The target was an anti-sigma factor antagonist from Lachnospiraceae, shown here as a sequence that may be only one domain of the protein. Proteins of this family help control bacterial transcription by binding anti-sigma factors.

Target sequence: MEYELNGVNLIVHLPGELDHHSVRTLPQDIELLFGEYEIRRIIFDFSAVTFMDSSGIGAVLGRYKRMCERDGDITLYGMNRRTRKLLEMAGVGKLAAMYEKKEEALKR

The binder was a minibinder of 86 residues, built mainly from helices.

Starting design: MSKEEIKKILEELKELLEKLKEEKKDPDEAFKEYLKFIVLKVGDDDEYMERFMEKAGSFPDLLTRYFVNDDPSALEEILEILDEFA

Computed backbone of the complex, before any changes:
């Protein structure tokens, strides 16, 4: 899992499998980055994601709480058709805007 | 998260959903308010969030039964499911 800073945006490049193992350190990594950078938005890059389970989705969506505490938000981009459908069924799109492209996620 | 914490959260959720129904809130907006409430209250509890996401497909139908079909048992079913995750 790779992290990229772009202004006040933290871009999280998710791995191909979004599950309990891959998200294990996500909360701690993000908290360390909050300590070093001013972050107002987390942008989750789903471009590589081909599998996700409830642990992976839950960990990502749980960051919504933390960002609300910081007066920030979460956006997503790059989902394939199946991944987008799963996230929409879970209601994620009601809390986090879902875009096709990185540029759209950065602009909002 | 303790059993006492979840019981208090669920009492607050019940009040929210009853208020939204009295206000005749649009069902899609009610679903958003529901999801936002849950995630803001329990989003730091990774195990609870995992269990919540495992059942995420059940809640849209239950919320429709409650808000559109005026079925009060749907609210009790929502609360029972959420209580089981604690």
């Amino acid at each position: 899992m790779e992290y990229e800073l772009n202004g006040v945006n933290l871009i999280v490049h998710l791995p191909g499998e979004l599950d309990h193992h891959s998200v294990r350190t996500l909360p701690q990594d993000i908290e360390l980055l909050f300590g070093e950078y001013e972050i107002r938005r987390i942008i989750f890059d789903f471009s590589a994601v081909t599998f996700m389970d409830s642990s992976g989705i839950g960990a990502v969506l749980g960051r919504y709480k933390r960002m609300c505490e910081r007066d920030g938000d979460i956006t997503l981009y790059g989902m394939n058709r199946r991944t987008r459908k799963l996230l929409e069924m879970a209601g994620v799109g009601k809390l986090a805007a879902m875009y096709e492209k990185k540029e759209e996620a950065l602009k909002r | 998260m303790s059993k006492e914490e979840i019981k208090k959260i669920l009492e607050e959720l019940k009040e929210l959903l009853e208020k939204l129904k009295e206000e005749k809130k649009d069902p899609d907006e009610a679903f958003k308010e529901y999801l936002k409430f849950i995630v803001l209250k329990v989003g730091d509890d990774d195990e609870y969030m995992e269990r919540f996401m495992e059942k995420a497909g059940s809640f849209p139908d239950l919320l429709t039964r409650y808000f559109v079909n005026d079925d009060p048992s749907a609210l009790e079913e929502i609360l029972e499911i959420l209580d089981e995750f604690a």

The site lay mostly on target helices. Ser54 and Ser55 formed a small polar edge, and Ile57, Gly58, Leu61 and Tyr64 led to Lys65, Cys68 and Glu69. Beside them ran Met89, Ala90, Gly91, Lys94 and Leu95. The surface was therefore largely greasy, with positive charges at Lys65 and Lys94. The starting binder covered it with its second and third helices and the loop between them. Every structure and outcome described here was computed by a structure prediction model, and none has been confirmed by experiment.

Trial 1 combined isoleucine in place of Val39, glutamine in place of Met49, aspartate in place of Glu50 and glycine in place of Pro60. Under these substitutions, binding to the target was predicted to be far worse, and the starting design remained the running best. In that design, the binder's Val39 lay against target Leu61, Tyr64 and Leu95, Met49 covered Gly58 and Leu61, and Glu50 hydrogen-bonded to Ser55. The model found no trustworthy placement for the variant. Polar glutamine in Met49's greasy spot may have contributed, but the four effects could not be separated.

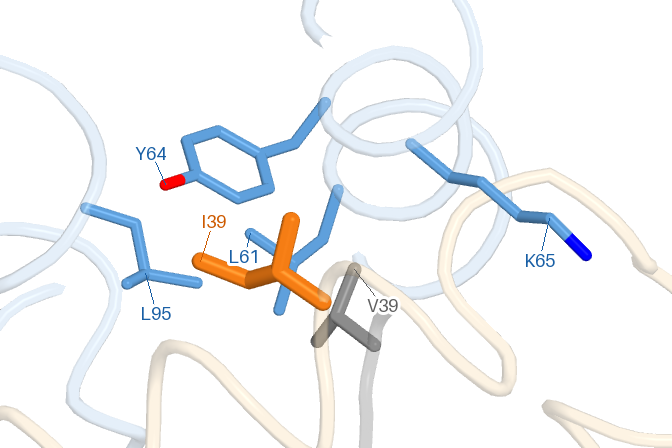
Isoleucine in place of the binder's Val39, with the old side chain gray, the new one orange and target residues Leu61, Tyr64, Lys65 and Leu95 blue. Dashes in these pictures mark polar contacts in a single prediction; only those that persist from model to model count as bonds in the text.

Trial 2 placed alanine at Leu35, asparagine at Lys36 and alanine at Leu40, all on the binder's second helix. Carrying these substitutions, the binder was predicted to be severely impaired in binding relative to the running best, which was kept. Leu35 had rested on target Gly91 and Leu95, Lys36 on Leu95, and Leu40 on Tyr64 and Cys68. No reliable pose replaced those contacts. Cutting two leucines down to alanine probably removed too much greasy surface, though the part played by asparagine is unknown.

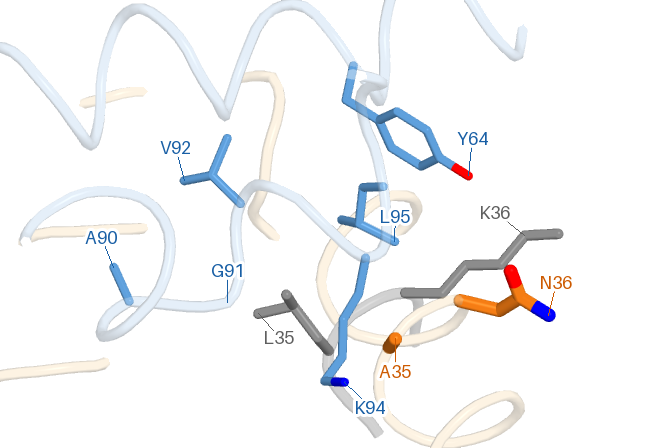
Alanine in place of Leu35 and asparagine in place of Lys36, near target residues Tyr64, Gly91, Lys94 and Leu95.

Trial 3 brought in aspartate in place of Phe31, asparagine in place of Gly43, valine in place of Asp46 and histidine in place of Glu50. With these substitutions in place, predicted binding to the target was much weaker than for the running best, which stood. Phe31, on the second helix, had covered target Gly91 and Lys94. Aspartate's negative charge might have suited Lys94, but it could not replace the broad aromatic surface, a likely part of the loss. The model again gave no dependable pose, so the other three changes remained possible causes.

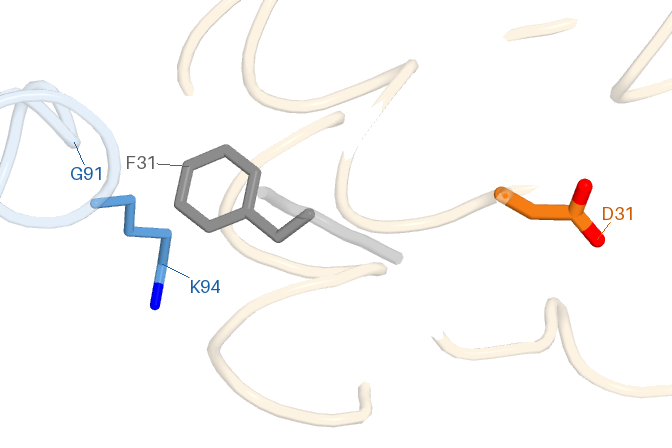
Aspartate in place of the binder's Phe31, near target residues Gly91 and Lys94.

Trial 4 combined leucine in place of Phe31, proline in place of Gly43, histidine in place of Glu50 and isoleucine in place of Ala56. With these substitutions, the binder was predicted to hold the target far less firmly, and none was kept. Ala56, on the third helix, had sat against target Ala90, while Glu50 had touched Ser54 and bonded to Ser55. The interface could not be placed with any confidence. One possible reason is that bulky isoleucine crowded the spot where alanine had met alanine, but this was not tested separately.

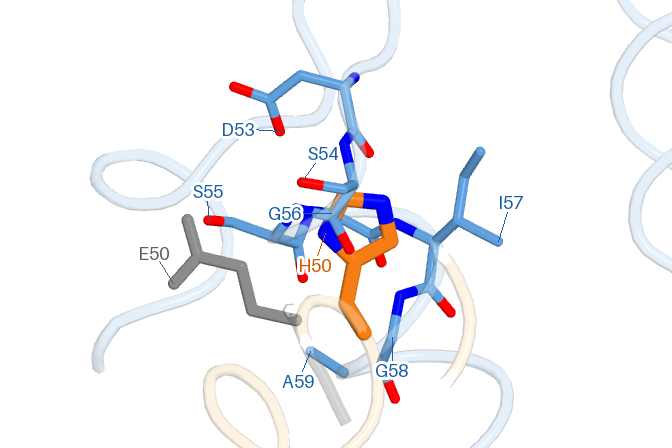
Histidine in place of the binder's Glu50, near target residues Ser54, Ser55, Ile57 and Gly58.

Trial 5 put isoleucine at Phe31, leucine at Met49, aspartate at Glu50 and asparagine at Glu54. This variant was predicted to show far weaker binding than the running best, which was unchanged. Here a pose was obtained. Ile31 kept Lys94 but lost Gly91, Leu49 kept Leu61 but lost Gly58, and Asp50 bonded to Ser54 rather than Ser55. Asn54 lost its hold on Ser54. Elsewhere, Lys32 let go of Lys94, Lys36 of Leu95 and Val39 of Leu61, although Leu35 gained Lys94 and Val39 gained Lys65. The smaller side chains at positions 31 and 50 may have covered less of the target.

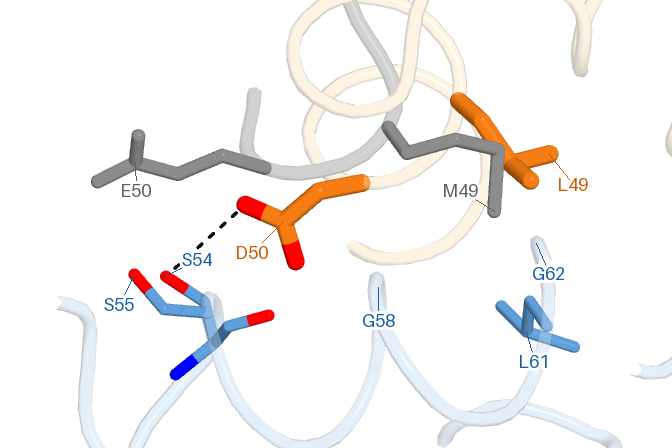
Aspartate in place of Glu50 and leucine in place of Met49, near target residues Ser54, Ser55, Gly58 and Leu61.

Trial 6 introduced tryptophan in place of Asp28, methionine in place of Lys36 and methionine in place of Val39. In silico, the variant's affinity declined sharply relative to the running best, and the changes were dropped. Asp28, near the start of the second helix, had only brushed target Lys94. Val39 had been in contact with Leu61, Tyr64 and Leu95. No pose could be trusted for the variant. Tryptophan removed a negative charge close to a positive lysine, which may have hurt, but the longer methionine at position 39 was an equally open suspect.

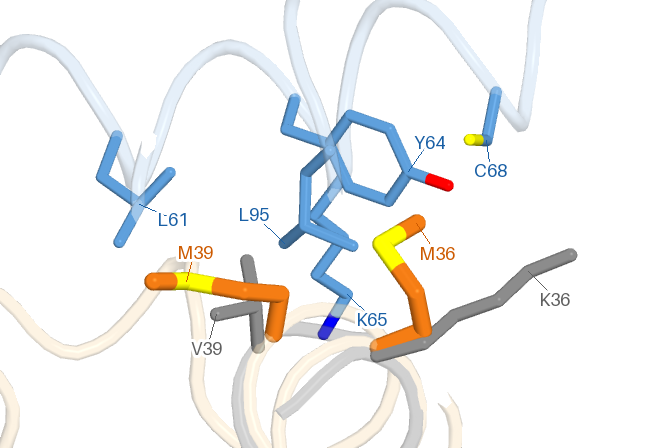
Methionine in place of both Val39 and Lys36, near target residues Leu61, Tyr64, Lys65 and Leu95.

Trial 7 combined glutamine in place of Lys36, alanine in place of Lys41 and arginine in place of Glu50. Under these substitutions, binding to the target was predicted to be far worse, and the running best was retained. Gln36 moved from Leu95 to Tyr64 and hydrogen-bonded to it, while Leu40 gained Lys65. Arg50 still lay against Ser54 but lost Ser55 and the hydrogen bond there, and Glu54 no longer met Ser54. Losing that polar link may have mattered, yet the contacts alone hardly explain so large a drop.

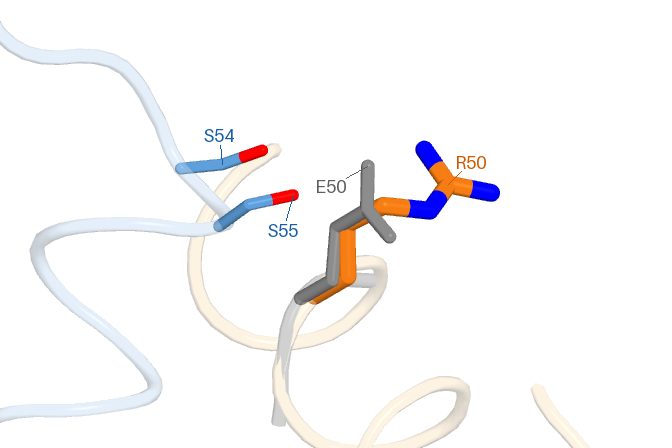
Arginine in place of the binder's Glu50, near target residues Ser54 and Ser55.

Trial 8 placed valine at Leu35, proline at Lys41 and glutamine at Glu54. Carrying these substitutions, the binder was predicted to be greatly impaired in binding relative to the running best, which stayed as it was. Leu35 had filled the area by target Gly91 and Leu95, Glu54 had rested on Ser54, and Lys41 had hardly met Lys65. The variant's position on the target was left unresolved. Valine is greasy but shorter than leucine, so it may have filled the area poorly; the proline could also have been responsible.

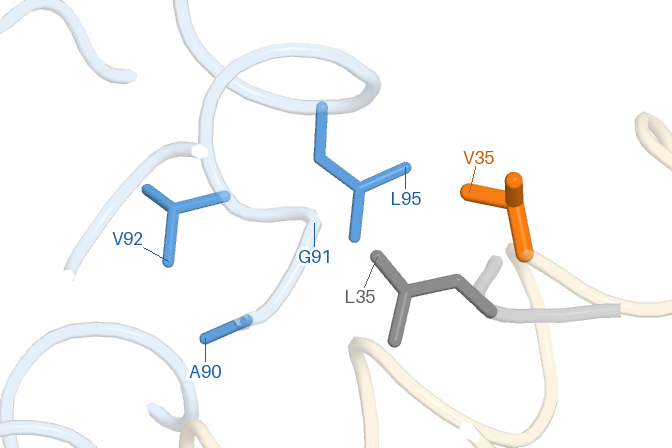
Valine in place of the binder's Leu35, near target residues Ala90, Gly91, Val92 and Leu95.

Trial 9 set glutamine at three positions at once, replacing Phe31, Gly43 and Glu50. With these substitutions in place, predicted binding to the target was much weaker than for the running best, and all three were discarded. Gly43, in the loop between the second and third helices, had come only marginally close to target Gly62, Arg63 and Lys65. Phe31 had made the fuller contact, with Gly91 and Lys94. No credible pose emerged. Polar glutamine offers no aromatic surface at position 31, a plausible but unisolated cost.

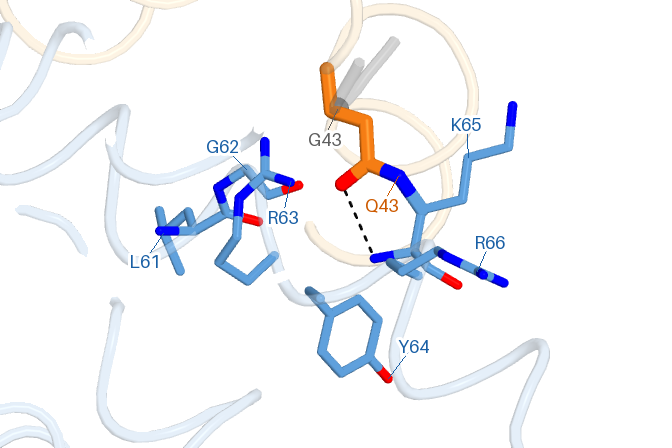
Glutamine in place of the binder's Gly43, near target residues Gly62, Arg63, Tyr64 and Lys65.

Trial 10 combined four changes on the third helix: valine in place of Met53, aspartate in place of Glu54, serine in place of Ala56 and leucine in place of Pro60. With these substitutions, the binder was predicted to hold the target more firmly, and all four were carried forward in a new running best. Val53 kept Ser54 and Ile57 but gave up Leu61. Asp54 formed hydrogen bonds to Ser54 through both its side chain and its backbone, a polar match that may have helped. Ser56 only grazed Met89 and Ala90, and Leu60 made no steady contact. Leu40 gained Lys65, while Phe31 and Met49 each lost a glycine contact. The gain belonged to the set.

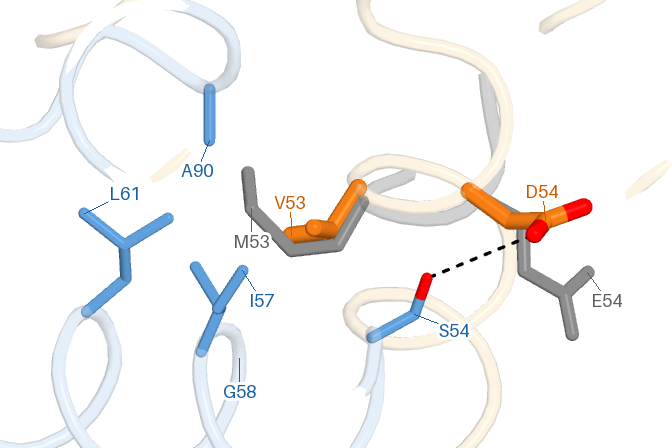
Valine in place of Met53 and aspartate in place of Glu54, near target residues Ser54, Ile57, Gly58 and Leu61.

Trial 11 added proline in place of Asp46, alanine in place of Glu50 and valine in place of Gly57. This variant was predicted to show stronger binding than the running best, so it took that place with all three changes. Glu50 had reached Ser54 and Ser55 with a charged side chain. Ala50 instead lay against Ser55 and bonded to Ser54 through its backbone, while Asp54 lost both of its bonds to Ser54. Val57 brushed Met89, and Pro46 touched nothing on the target. Small alanine may have allowed a closer approach, but the gain could not be assigned to it alone.

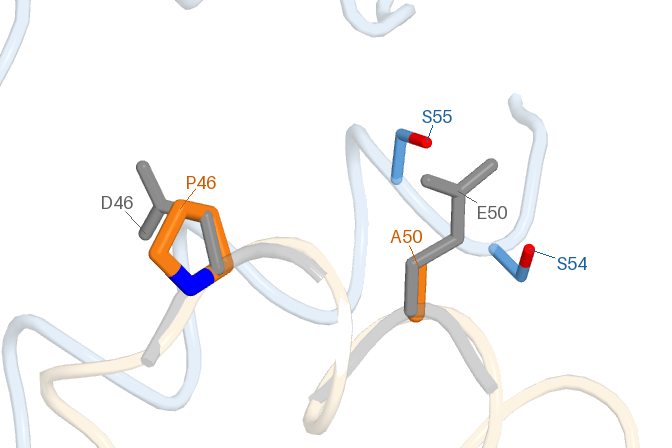
Alanine in place of Glu50 and proline in place of Asp46, near target residues Ser54 and Ser55.

Trial 12 tested alanine in place of Leu35, leucine in place of Lys36 and threonine in place of Val53. In silico, the variant's affinity declined sharply relative to the running best, which was left intact. In that design, Leu35 still covered target Gly91 and Leu95, Val53 met Ser54 and Ile57, and Lys36 made only light contact with Tyr64 and Leu95. The variant could not be placed reliably. Threonine resembles valine in size but is more polar, which may have suited Ile57 less well; the loss of leucine at position 35 was another candidate.

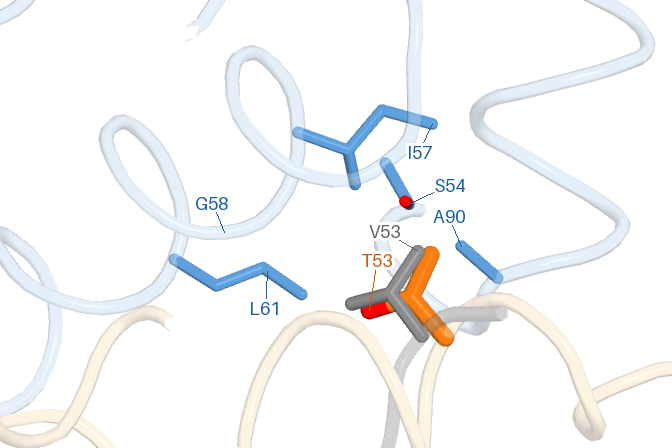
Threonine in place of the binder's Val53, near target residues Ser54, Ile57, Gly58 and Leu61.

Trial 13 combined proline in place of Glu15 on the first helix with leucine in place of Phe52 and asparagine in place of Asp61 on the third. Under these substitutions, binding to the target was predicted to be better, and all three entered the running best. None of these positions touched the target before or after. Elsewhere, however, Asp28 formed a salt bridge with Lys94, and the side chain of Ser56 bonded to the backbone of Met89 while the residue settled against Ala90. Leu40 lost a backbone bond to Lys65. Any benefit was presumably indirect, and the contacts do not show how it arose.

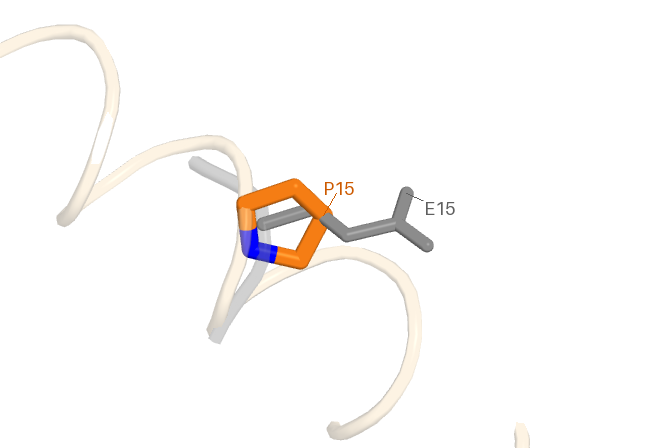
Proline in place of the binder's Glu15, with no target residue close enough to be drawn.

Trial 14 placed methionine at Leu35, leucine at Ala50 and asparagine at Asp54. Carrying these substitutions, the binder was predicted to be severely impaired in binding relative to the running best, which was kept. Met35 held Gly91 and Leu95 and even added Lys94, and Asn54 bonded to Ser54. Leu50, however, lost both the backbone bond to Ser54 and the contact with Ser55. Lys36 and Leu40 left Tyr64, and Met49 left Gly58. Leucine's bulk at position 50 may have disturbed the fit, though the three changes were never separated.

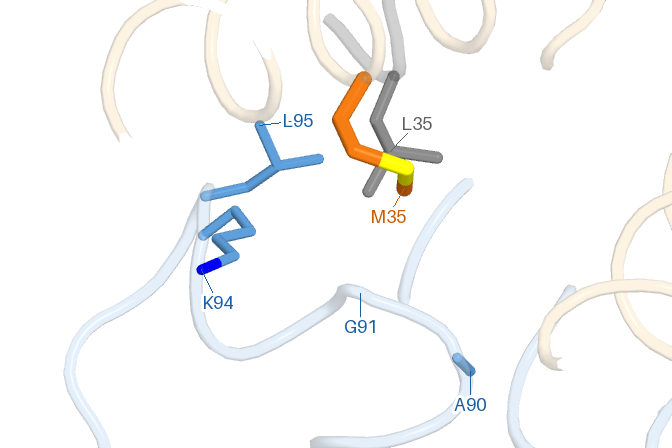
Methionine in place of the binder's Leu35, near target residues Ala90, Gly91, Lys94 and Leu95.

Trial 15 introduced lysine in place of Glu22, glutamine in place of Glu23 and glycine in place of Asp70. With these substitutions in place, predicted binding to the target was about the same as for the running best, and they were not carried forward. All three sites lay away from the target, the first two on the first helix and the third in a loop. The salt bridge from Asp28 to Lys94 and the contact between Leu40 and Lys65 disappeared, yet the prediction hardly moved. Distance from the interface probably explains the small effect.

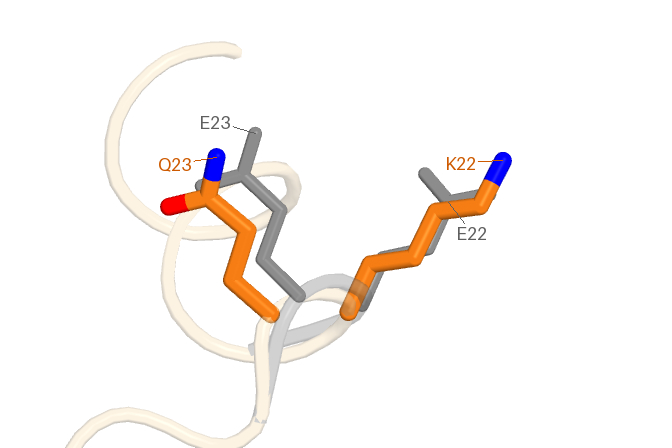
Lysine in place of Glu22 and glutamine in place of Glu23, with no target residue close enough to be drawn.

Trial 16 combined asparagine in place of Lys32, phenylalanine in place of Leu40 and leucine in place of Asp44. With these substitutions, the binder was predicted to hold the target far less firmly, and the running best stood. Leu40 had met Tyr64, Lys65 and Cys68. Asp44, in the loop, had paired with Lys65 despite lying near the like-charged target Glu69. No convincing pose was found. Leucine cannot form that salt bridge, a likely contributor, but the larger ring at position 40 may also have fitted badly.

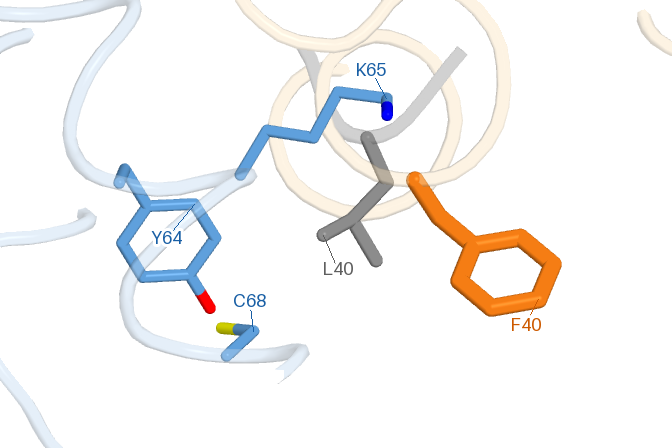
Phenylalanine in place of the binder's Leu40, near target residues Tyr64, Lys65 and Cys68.

Trial 17 placed asparagine at Leu35, isoleucine at Leu60 and aspartate at Thr64. This variant was predicted to show far weaker binding than the running best, which did not change. Only Leu35 had been in steady contact with the target, against Gly91 and Leu95; positions 60 and 64 had none. The predicted complex was too uncertain to read. A polar amide in a greasy contact is the most direct explanation, although the other two changes could have acted through the binder's own fold.

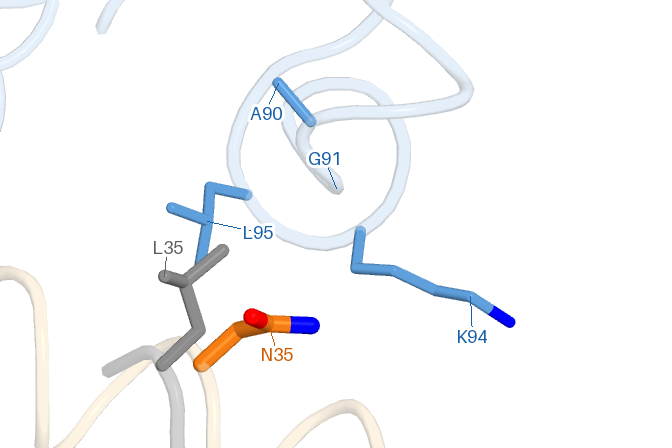
Asparagine in place of the binder's Leu35, near target residues Ala90, Gly91, Lys94 and Leu95.

Trial 18 combined arginine in place of Leu35, serine in place of Gly43, phenylalanine in place of Met49 and alanine in place of Val53. In silico, the variant's affinity declined sharply relative to the running best, and nothing was carried forward. The changes struck Leu35 at Gly91 and Leu95, Met49 at Gly58 and Leu61, and Val53 at Ser54 and Ile57. No secure pose remained. Arginine brought a positive charge to a greasy spot near target Lys94, which probably counted against it, but it was not the only possible cause.

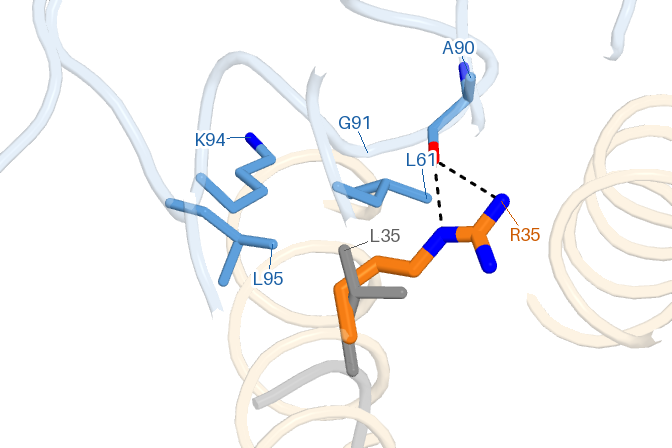
Arginine in place of the binder's Leu35, near target residues Leu61, Gly91, Lys94 and Leu95.

The overall best was the design from trial 13, which carried the substitutions of trials 10, 11 and 13 and was predicted to bind far better than the starting design.

Final design: MSKEEIKKILEELKPLLEKLKEEKKDPDEAFKEYLKFIVLKVGDDPEYMARLVDKSVSFLNLLTRYFVNDDPSALEEILEILDEFA

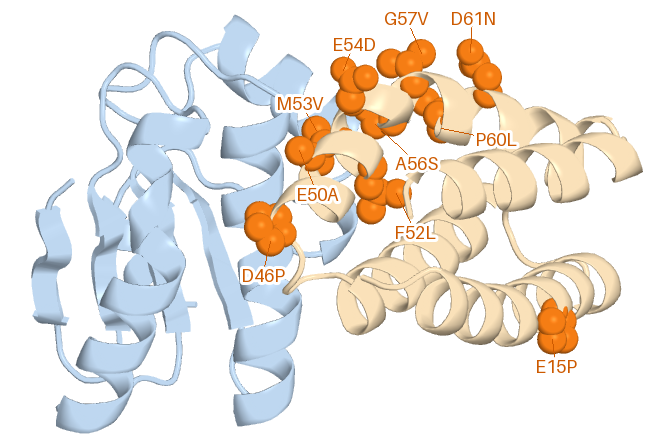
The whole final complex, with the target pale blue, the binder pale orange and the side chains that differ from the start shown as orange spheres.

Taken together, the predictions favored a binder that lays a greasy second helix along Leu61, Tyr64, Gly91 and Leu95 of the target. Leucine at position 35 was the most tested feature: alanine, valine, methionine, asparagine and arginine all accompanied large losses, though never alone. Valine at 39 and leucine at 40 were likewise favored over the alternatives tried, as was the aromatic ring of Phe31 beside Lys94. Lys36 is best left alone, though its contacts do not make clear why.

Around the two target lysines, the predictions favored negative charge: Asp44 beside Lys65 and, less certainly, Asp28 beside Lys94, since losing that second salt bridge in trial 15 cost little.

On the third helix, Met49 was favored against Gly58 and Leu61. Near Ser54, Ser55 and Ala90, modest side chains came with the gains: Ala50, Val53 and Ser56. Size alone was not enough, since sets containing threonine or alanine at 53 fared far worse. Aspartate, histidine, arginine, glutamine and leucine at 50 also appeared only in losing sets.

What to avoid, on this evidence, is polar or charged replacement of the greasy second-helix contacts, and changes to Gly43 in the loop, where all four replacements tried came with large losses. Positions away from the interface tolerated change and sometimes accompanied gains. Because every substitution was tested in company, these are preferences to test one at a time, not settled rules.